# A minibinder for an actinobacterial ATPase domain

The target is a protein from Actinomycetota that contains a histidine kinase/HSP90-like ATPase domain; the sequence used may represent just one domain.

Target sequence: MNKNNQDVIMVKIPNSSSFTHLIRVGLTTLLRIHRISSDDLETFTNSVQKGVDELSQTGRDIVAYYKIDEGQIVIDLQCDGKKLQFSSSFS

The site comprises a strand from I9 to I13, a helix spanning H21 to H34, and the neighboring loops, one of which carries S18 and F19.

The starting 64-residue binder: MSEELERIIEDLIESARRNGTPQLRVDPVFVEFARGYSLEEAVRFFRLFAEPLLEVLREEERRQ

Folding the sequences together gives this model.
């Protein structure tokens, strides 16, 4: 919260159907490493995947920035200048 | 093959030393961790992430 460098991980993948699910894999892996769980995580993860699917229609590489800040996980998805952000609270 | 996983881990460690941030390029995928992120946790992440990544790469190769 107090640091300018809030990104935990950045993942860049090509815009192909076999690669796009790796954004979700990165999310669930990061949650597991940091022992993050909450009732809303399945809904959150599904929303992120829907955003990835939307961005994948552009044909450009997709970049995901994962951020963890006290009690919150945030994902910024970027593709060809388009940006989507998703966040969820956890304890 | 665990040889590929070992190379990925070695690249991660080398990148942290060279760039100050752990990073890995497994073409066409690139992963970078924030400055100050624990190298131990980054290695743990890659051990879990690398298997799905390698599976995707093998699947793409088979599709020709």
């Amino acid at each position: 919260m107090n640091k300018n460098n809030q990104d935990v991980i950045m993942v860049k993948i090509p815009n192909s159907s076999s690669f796009t699910h790796l954004i979700r894999v990165g999310l669930t892996t990061l949650l597991r490493i940091h022992r993050i769980s909450s009732d809303d995580l399945e809904t959150f993860t599904n929303s992120v995947q829907k955003g990835v699917d939307e961005l994948s229609q552009t044909g450009r590489d997709i970049v995901a920035y994962y951020k963890i800040d006290e009690g919150q996980i945030v994902i910024d998805l970027q593709c060809d200048g388009k940006k989507l952000q998703f966040s969820s609270s956890f304890s | 093959m665990s040889e590929e996983l070992e190379r990925i881990i070695e690249d991660l460690i080398e990148s942290a030393r060279r760039n100050g941030t752990p990073q890995l390029r497994v073409d066409p995928v690139f992963v970078e961790f924030a400055r100050g992120y624990s190298l131990e946790e980054a290695v743990r992440f890659f051990r879990l992430f690398a298997e799905p990544l390698l599976e995707v790469l093998r699947e793409e190769e088979r599709r020709q």

This binder paired its second strand with the target's strand and laid its second helix across the target's helix and F19. All structures and outcomes here were computed, and none was checked by experiment. Each round altered the incumbent, the best design so far, and was compared with it. Changed positions always belong to the binder.

## The paired strand and the second helix

Round 1 changed E to R at position 32, A to T at 34, V to S at 56 and L to I at 57. The design ranked far higher and became the incumbent. On the strand, R32 kept the backbone hydrogen bond to target M10 and added packing against it. In the following loop, T34 added hydrogen bonds to the backbone of target Q6 and V8. On the helix, S56 still touched target F19 and L22 but also hydrogen-bonded to H21 and the S18 backbone, while I57 stayed against F19. The new hydroxyls plausibly helped by satisfying nearby polar groups, though no single change can take the credit.

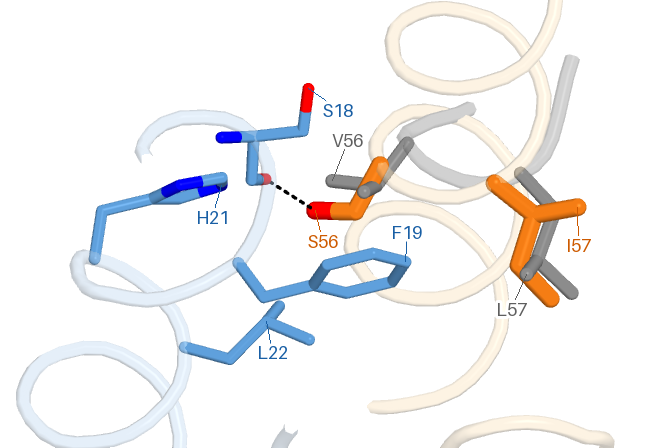
V to S at 56 and L to I at 57 beside target S18, F19, H21 and L22, with old side chains gray, new ones orange and target residues blue. Dashes in these pictures mark polar contacts in a single prediction; the text follows the consensus of the predictions, so the two can differ.

Round 2, F to Y at position 33 and S to R at 56, was predicted to bind much worse. Y33 still met target I9, but R56 lost serine's hydrogen bonds, perhaps being too long to reach back to those partners. The binder also lost its hold on target K3.

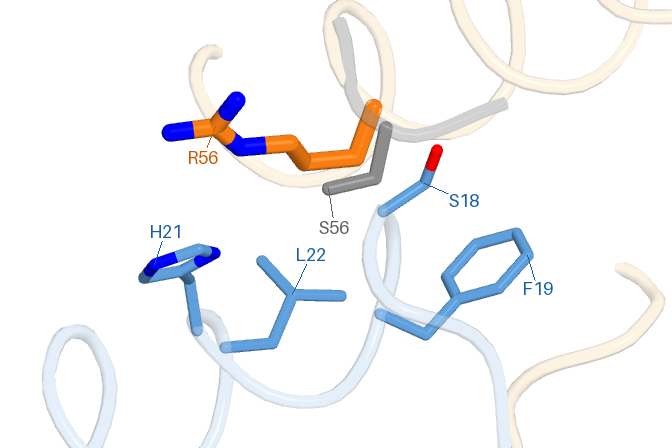
S to R at 56, with target S18, F19, H21 and L22.

Round 3 brought L to V at position 5, F to L at 30 and E to R at 61. It ranked higher, and all three changes were kept. Like the phenylalanine, binder L30 touched target M10 and paired with the K12 backbone, and the other two positions made no lasting contact. The contacts left the gain unexplained.

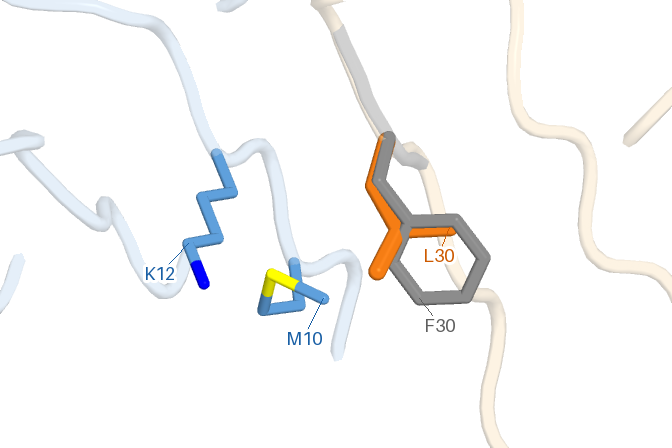
F to L at 30, with target M10 and K12.

## The connecting loop and the helix face

In round 4, Y to W at position 37, E to L at 41 and F to V at 45 were together predicted to be strongly deleterious. Y37 had nestled against target D7, V8, I9 and H34, hydrogen-bonding to the histidine; the bulkier tryptophan, which lacks a hydroxyl, held none of these contacts. The smaller V45 no longer reached target G26, and position 41 only grazed target I33 either way. Losing the fit of both aromatic rings probably mattered most.

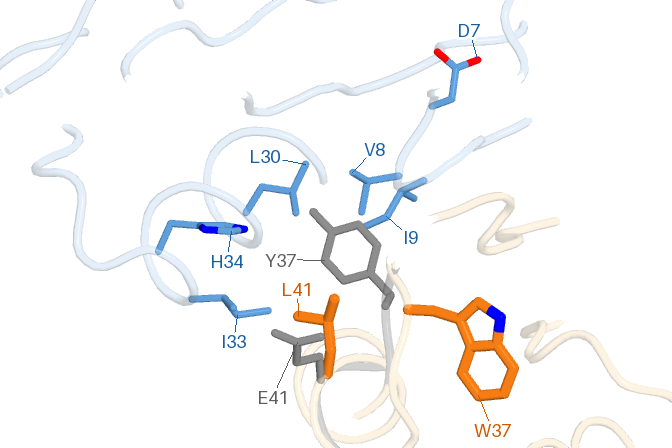
Y to W at 37 and E to L at 41, with target D7, V8, I9, L30, I33 and H34.

Round 5 changed E to D at position 41 and L to K at 53, and ranked far lower. D41 remained marginal. K53 pressed on target L22, which leucine had only brushed, while binder P52 lost target V25 and S56 lost F19 and its bond to S18. A charge beside this hydrophobic patch may have unsettled the helix.

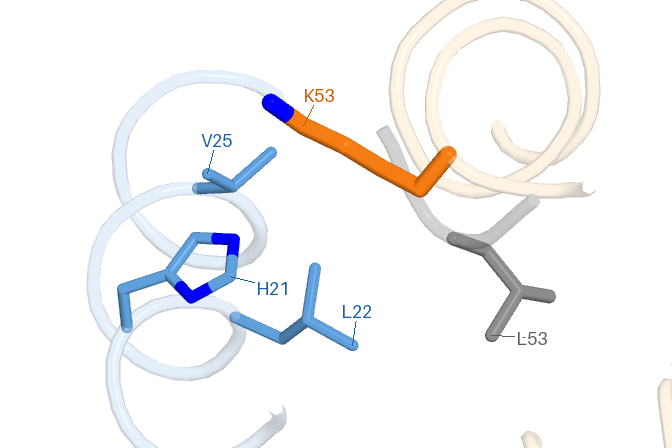
L to K at 53, with target H21, L22 and V25.

Predicted binding also worsened in round 6, with R to P at position 35 and E to H at 60. Position 35 had no stable contact before or after, although nearby Y37 lost its bond to target H34. E60 had hydrogen-bonded to target S16 and S18, whereas histidine kept only the packing on F19. A carboxylate seemed better suited to those serines.

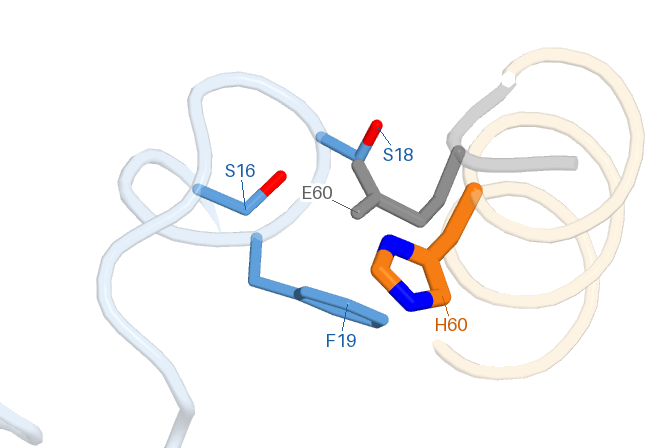
E to H at 60, with target S16, S18 and F19.

## Outlying positions and the edges of the interface

Round 7, E to R at position 6 and D to G at 27, was predicted to be beneficial and supplied the next incumbent. Neither position, in the first helix and a loop respectively, touched the target consistently before or after. An effect on the binder's own fold or charge is possible, but the contacts offered no explanation.

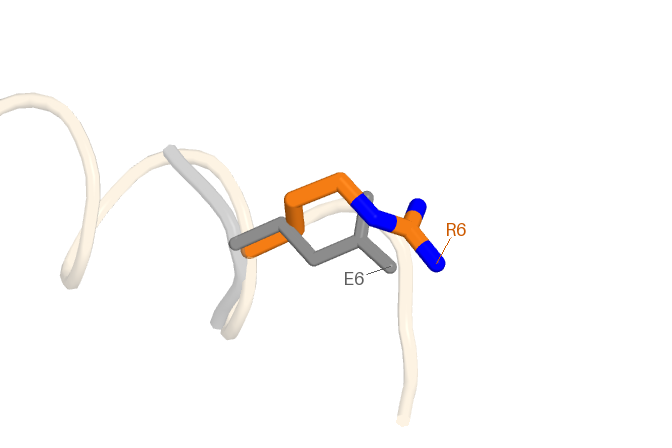
E to R at 6, with no target residue close enough to draw.

Round 8 combined R to E at position 32, F to I at 33, L to Y at 48 and P to Q at 52, and ranked much lower. E32, I33 and Q52 kept their predecessors' partners, while Y48 traded target R32 for V25. In the binder's loop, T34 lost its bond to target Q6 and G36 its bond to K3. The smaller residue at 33 may have supported that loop less well.

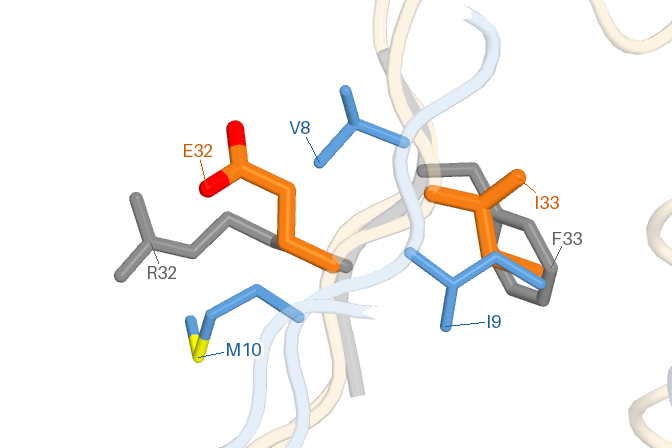
R to E at 32 and F to I at 33, with target V8, I9 and M10.

With R to T at position 25, P to G at 28, P to A at 52 and R to K at 63, round 9 was predicted to bind worse. Position 25 stayed off the interface and A52 still met target V25. Glycine gave up proline's packing on target P14 and F19, and lysine lost arginine's hydrogen bonds to target S16, S17 and S18. Y37 also parted from target H34, so several losses could have contributed.

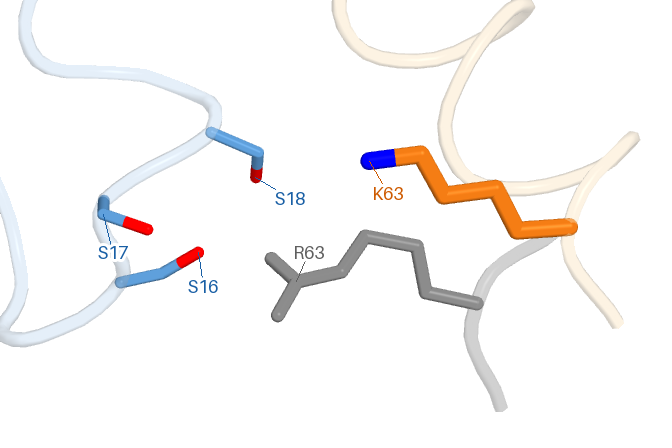
R to K at 63, with target S16, S17 and S18.

## Along the strand and its flanks

Round 10 changed L to F at position 30, R to E at 32, T to K at 34 and E to K at 41. It ranked about level, so the incumbent stayed. The backbone pairing survived, but E32 stopped packing on target M10 and K34 lacked threonine's side-chain bonds. Position 41 exchanged a salt bridge with target K3 for one with D7 and packed against I33 and H34, possibly offsetting the losses.

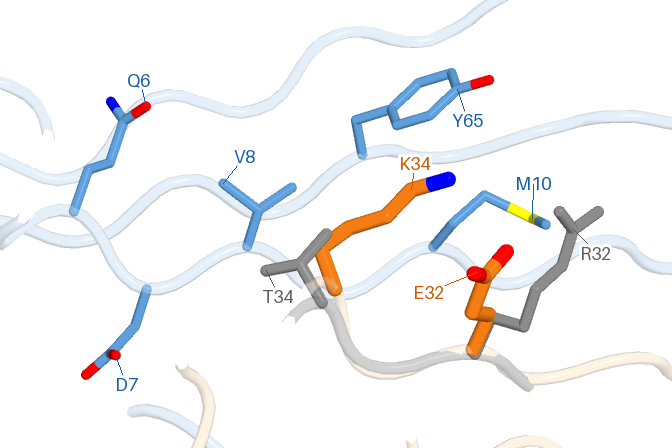
T to K at 34 and R to E at 32, with target Q6, D7, V8, M10 and Y65.

Round 11, V to T at position 29 and F to L at 33, ranked lower. Valine had rested on target I13 and F19, which the similarly shaped threonine only skimmed, perhaps because a hydroxyl suits that nonpolar spot poorly. L33 retained target I9, but the binder's contacts with K3 disappeared.

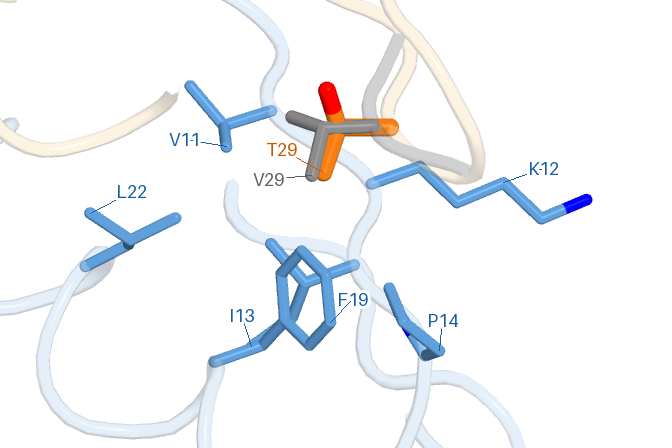
V to T at 29, with target V11, K12, I13, P14, F19 and L22.

R to Q at position 32 and P to A at 52 were predicted to be neutral in round 12. Both kept their contacts, with target M10 and V25 respectively. Binder R63 lost its bonds to target S16 and S18, suggesting that these were dispensable.

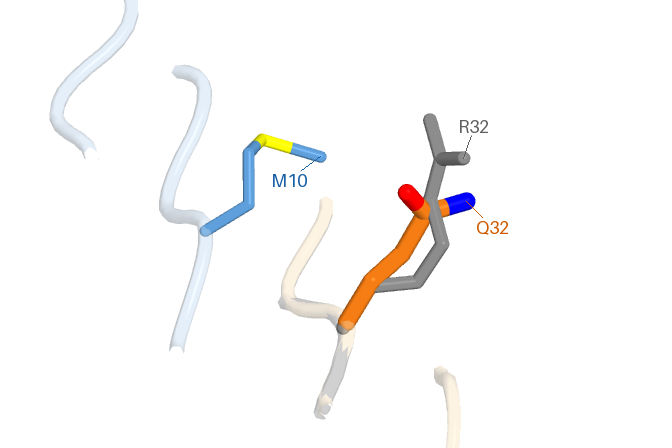
R to Q at 32, with target M10.

Round 13 introduced P to K at position 28, R to G at 32, L to F at 53 and E to L at 59, and predicted binding fell sharply. K28 lost target F19, L59 loosened from S18, and F53 barely reached L22, as before. G32 kept the backbone bond to target M10 but had no side chain to pack there, and its flexibility may have weakened the strand.

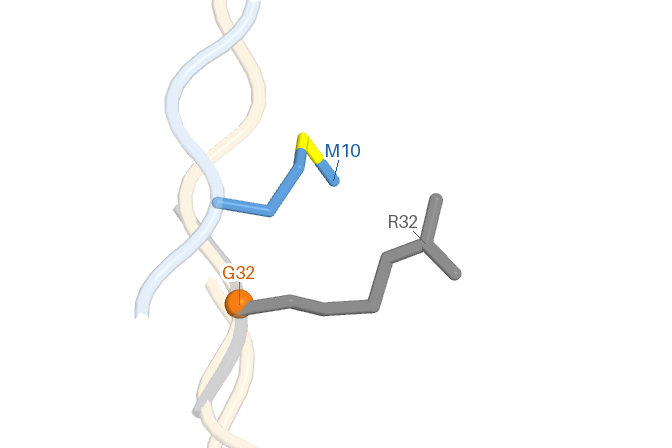
R to G at 32, with target M10.

Round 14 made four changes: P to M at position 28, T to L at 34, F to Y at 49 and R to L at 63. It ranked far lower, and the binder could not be placed reliably, so its new contacts were unknown. F49 had lain against target L22, V25 and G26, where an added hydroxyl might be hard to bury. Leucine at 34 and 63 also removed hydrogen-bonding side chains.

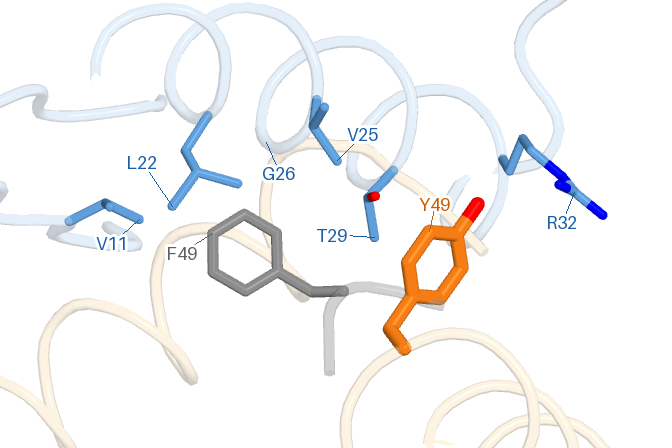
F to Y at 49, overlaid on the earlier design's pose, with target V11, L22, V25, G26, T29 and R32.

The ranking held steady in round 15, with P to G at position 28, T to S at 34 and R to A at 61. Serine reproduced threonine's bonds to target Q6 and V8, and position 61 stayed out of contact. G28 again lost its packing on target P14 and F19. Since both this and alanine at 52 had now appeared in neutral designs, neither alone seemed to explain round 9.

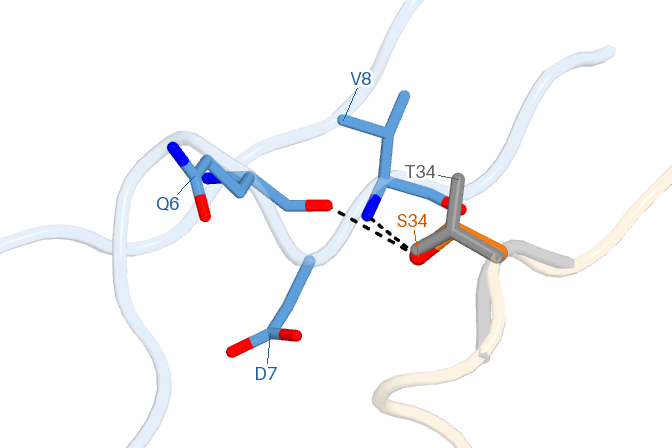
T to S at 34, with target Q6, D7 and V8.

Round 16, F to H at position 33 and R to L at 44, was predicted to be deleterious. H33 still touched target I9, and L44 packed on target I33, which arginine had hardly reached. However, the binder's loop lost its bonds to target Q6 and K3, again hinting that phenylalanine helped position it.

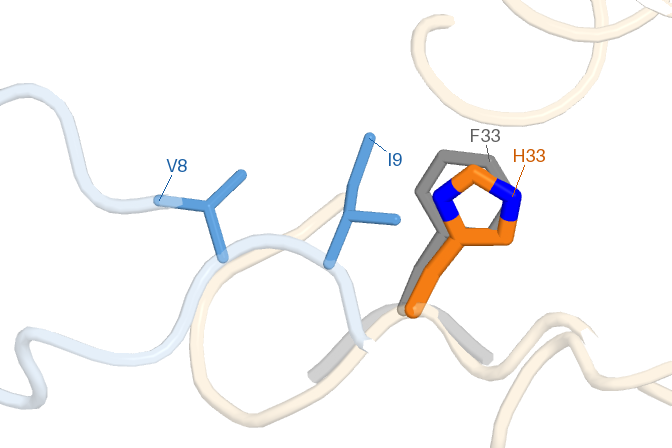
F to H at 33, with target V8 and I9.

## The whole interface

The best design was the incumbent from round 7, carrying the changes of rounds 1, 3 and 7. It ranked far above the start, with a confidently predicted interface.

Final sequence: MSEEVRRIIEDLIESARRNGTPQLRVGPVLVRFTRGYSLEEAVRFFRLFAEPLLESIREERRRQ

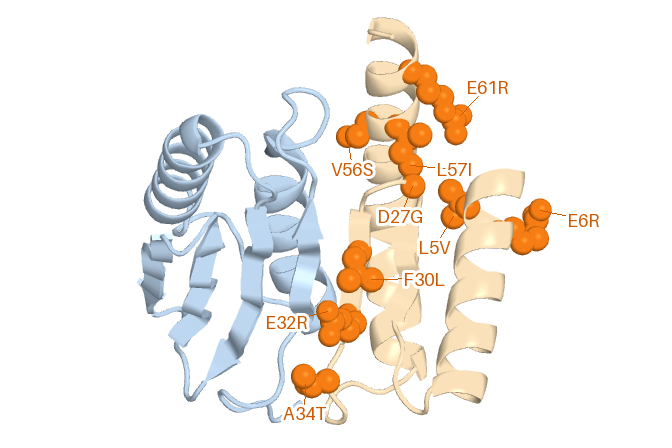
The final complex, with the target pale blue, the binder pale orange and side chains that differ from the start as orange spheres.

Because changes always came in groups, preferences at individual positions remain inferences. The predictions favor a binder whose backbone at 30, 32 and 34 pairs with target K12, M10 and V8, supported by nonpolar side chains: V29 against target I13 and F19, F33 against I9, and F45 and F49 against the target helix. Around these, they favor well-placed polar groups: serine at 56 for target S18 and H21, glutamate at 60 for S16 and S18, and tyrosine at 37 for H34. Threonine or serine suited position 34, though lysine was tolerated alongside other changes, and arginine, glutamine and glutamate were all accommodated at 32.

The predictions argue against replacing F33, since every design that did so ranked lower. They also counsel caution with glycine in the paired strand, charged residues at 53 or 56, and changes in the size or polarity of the aromatics at 37, 45 and 49.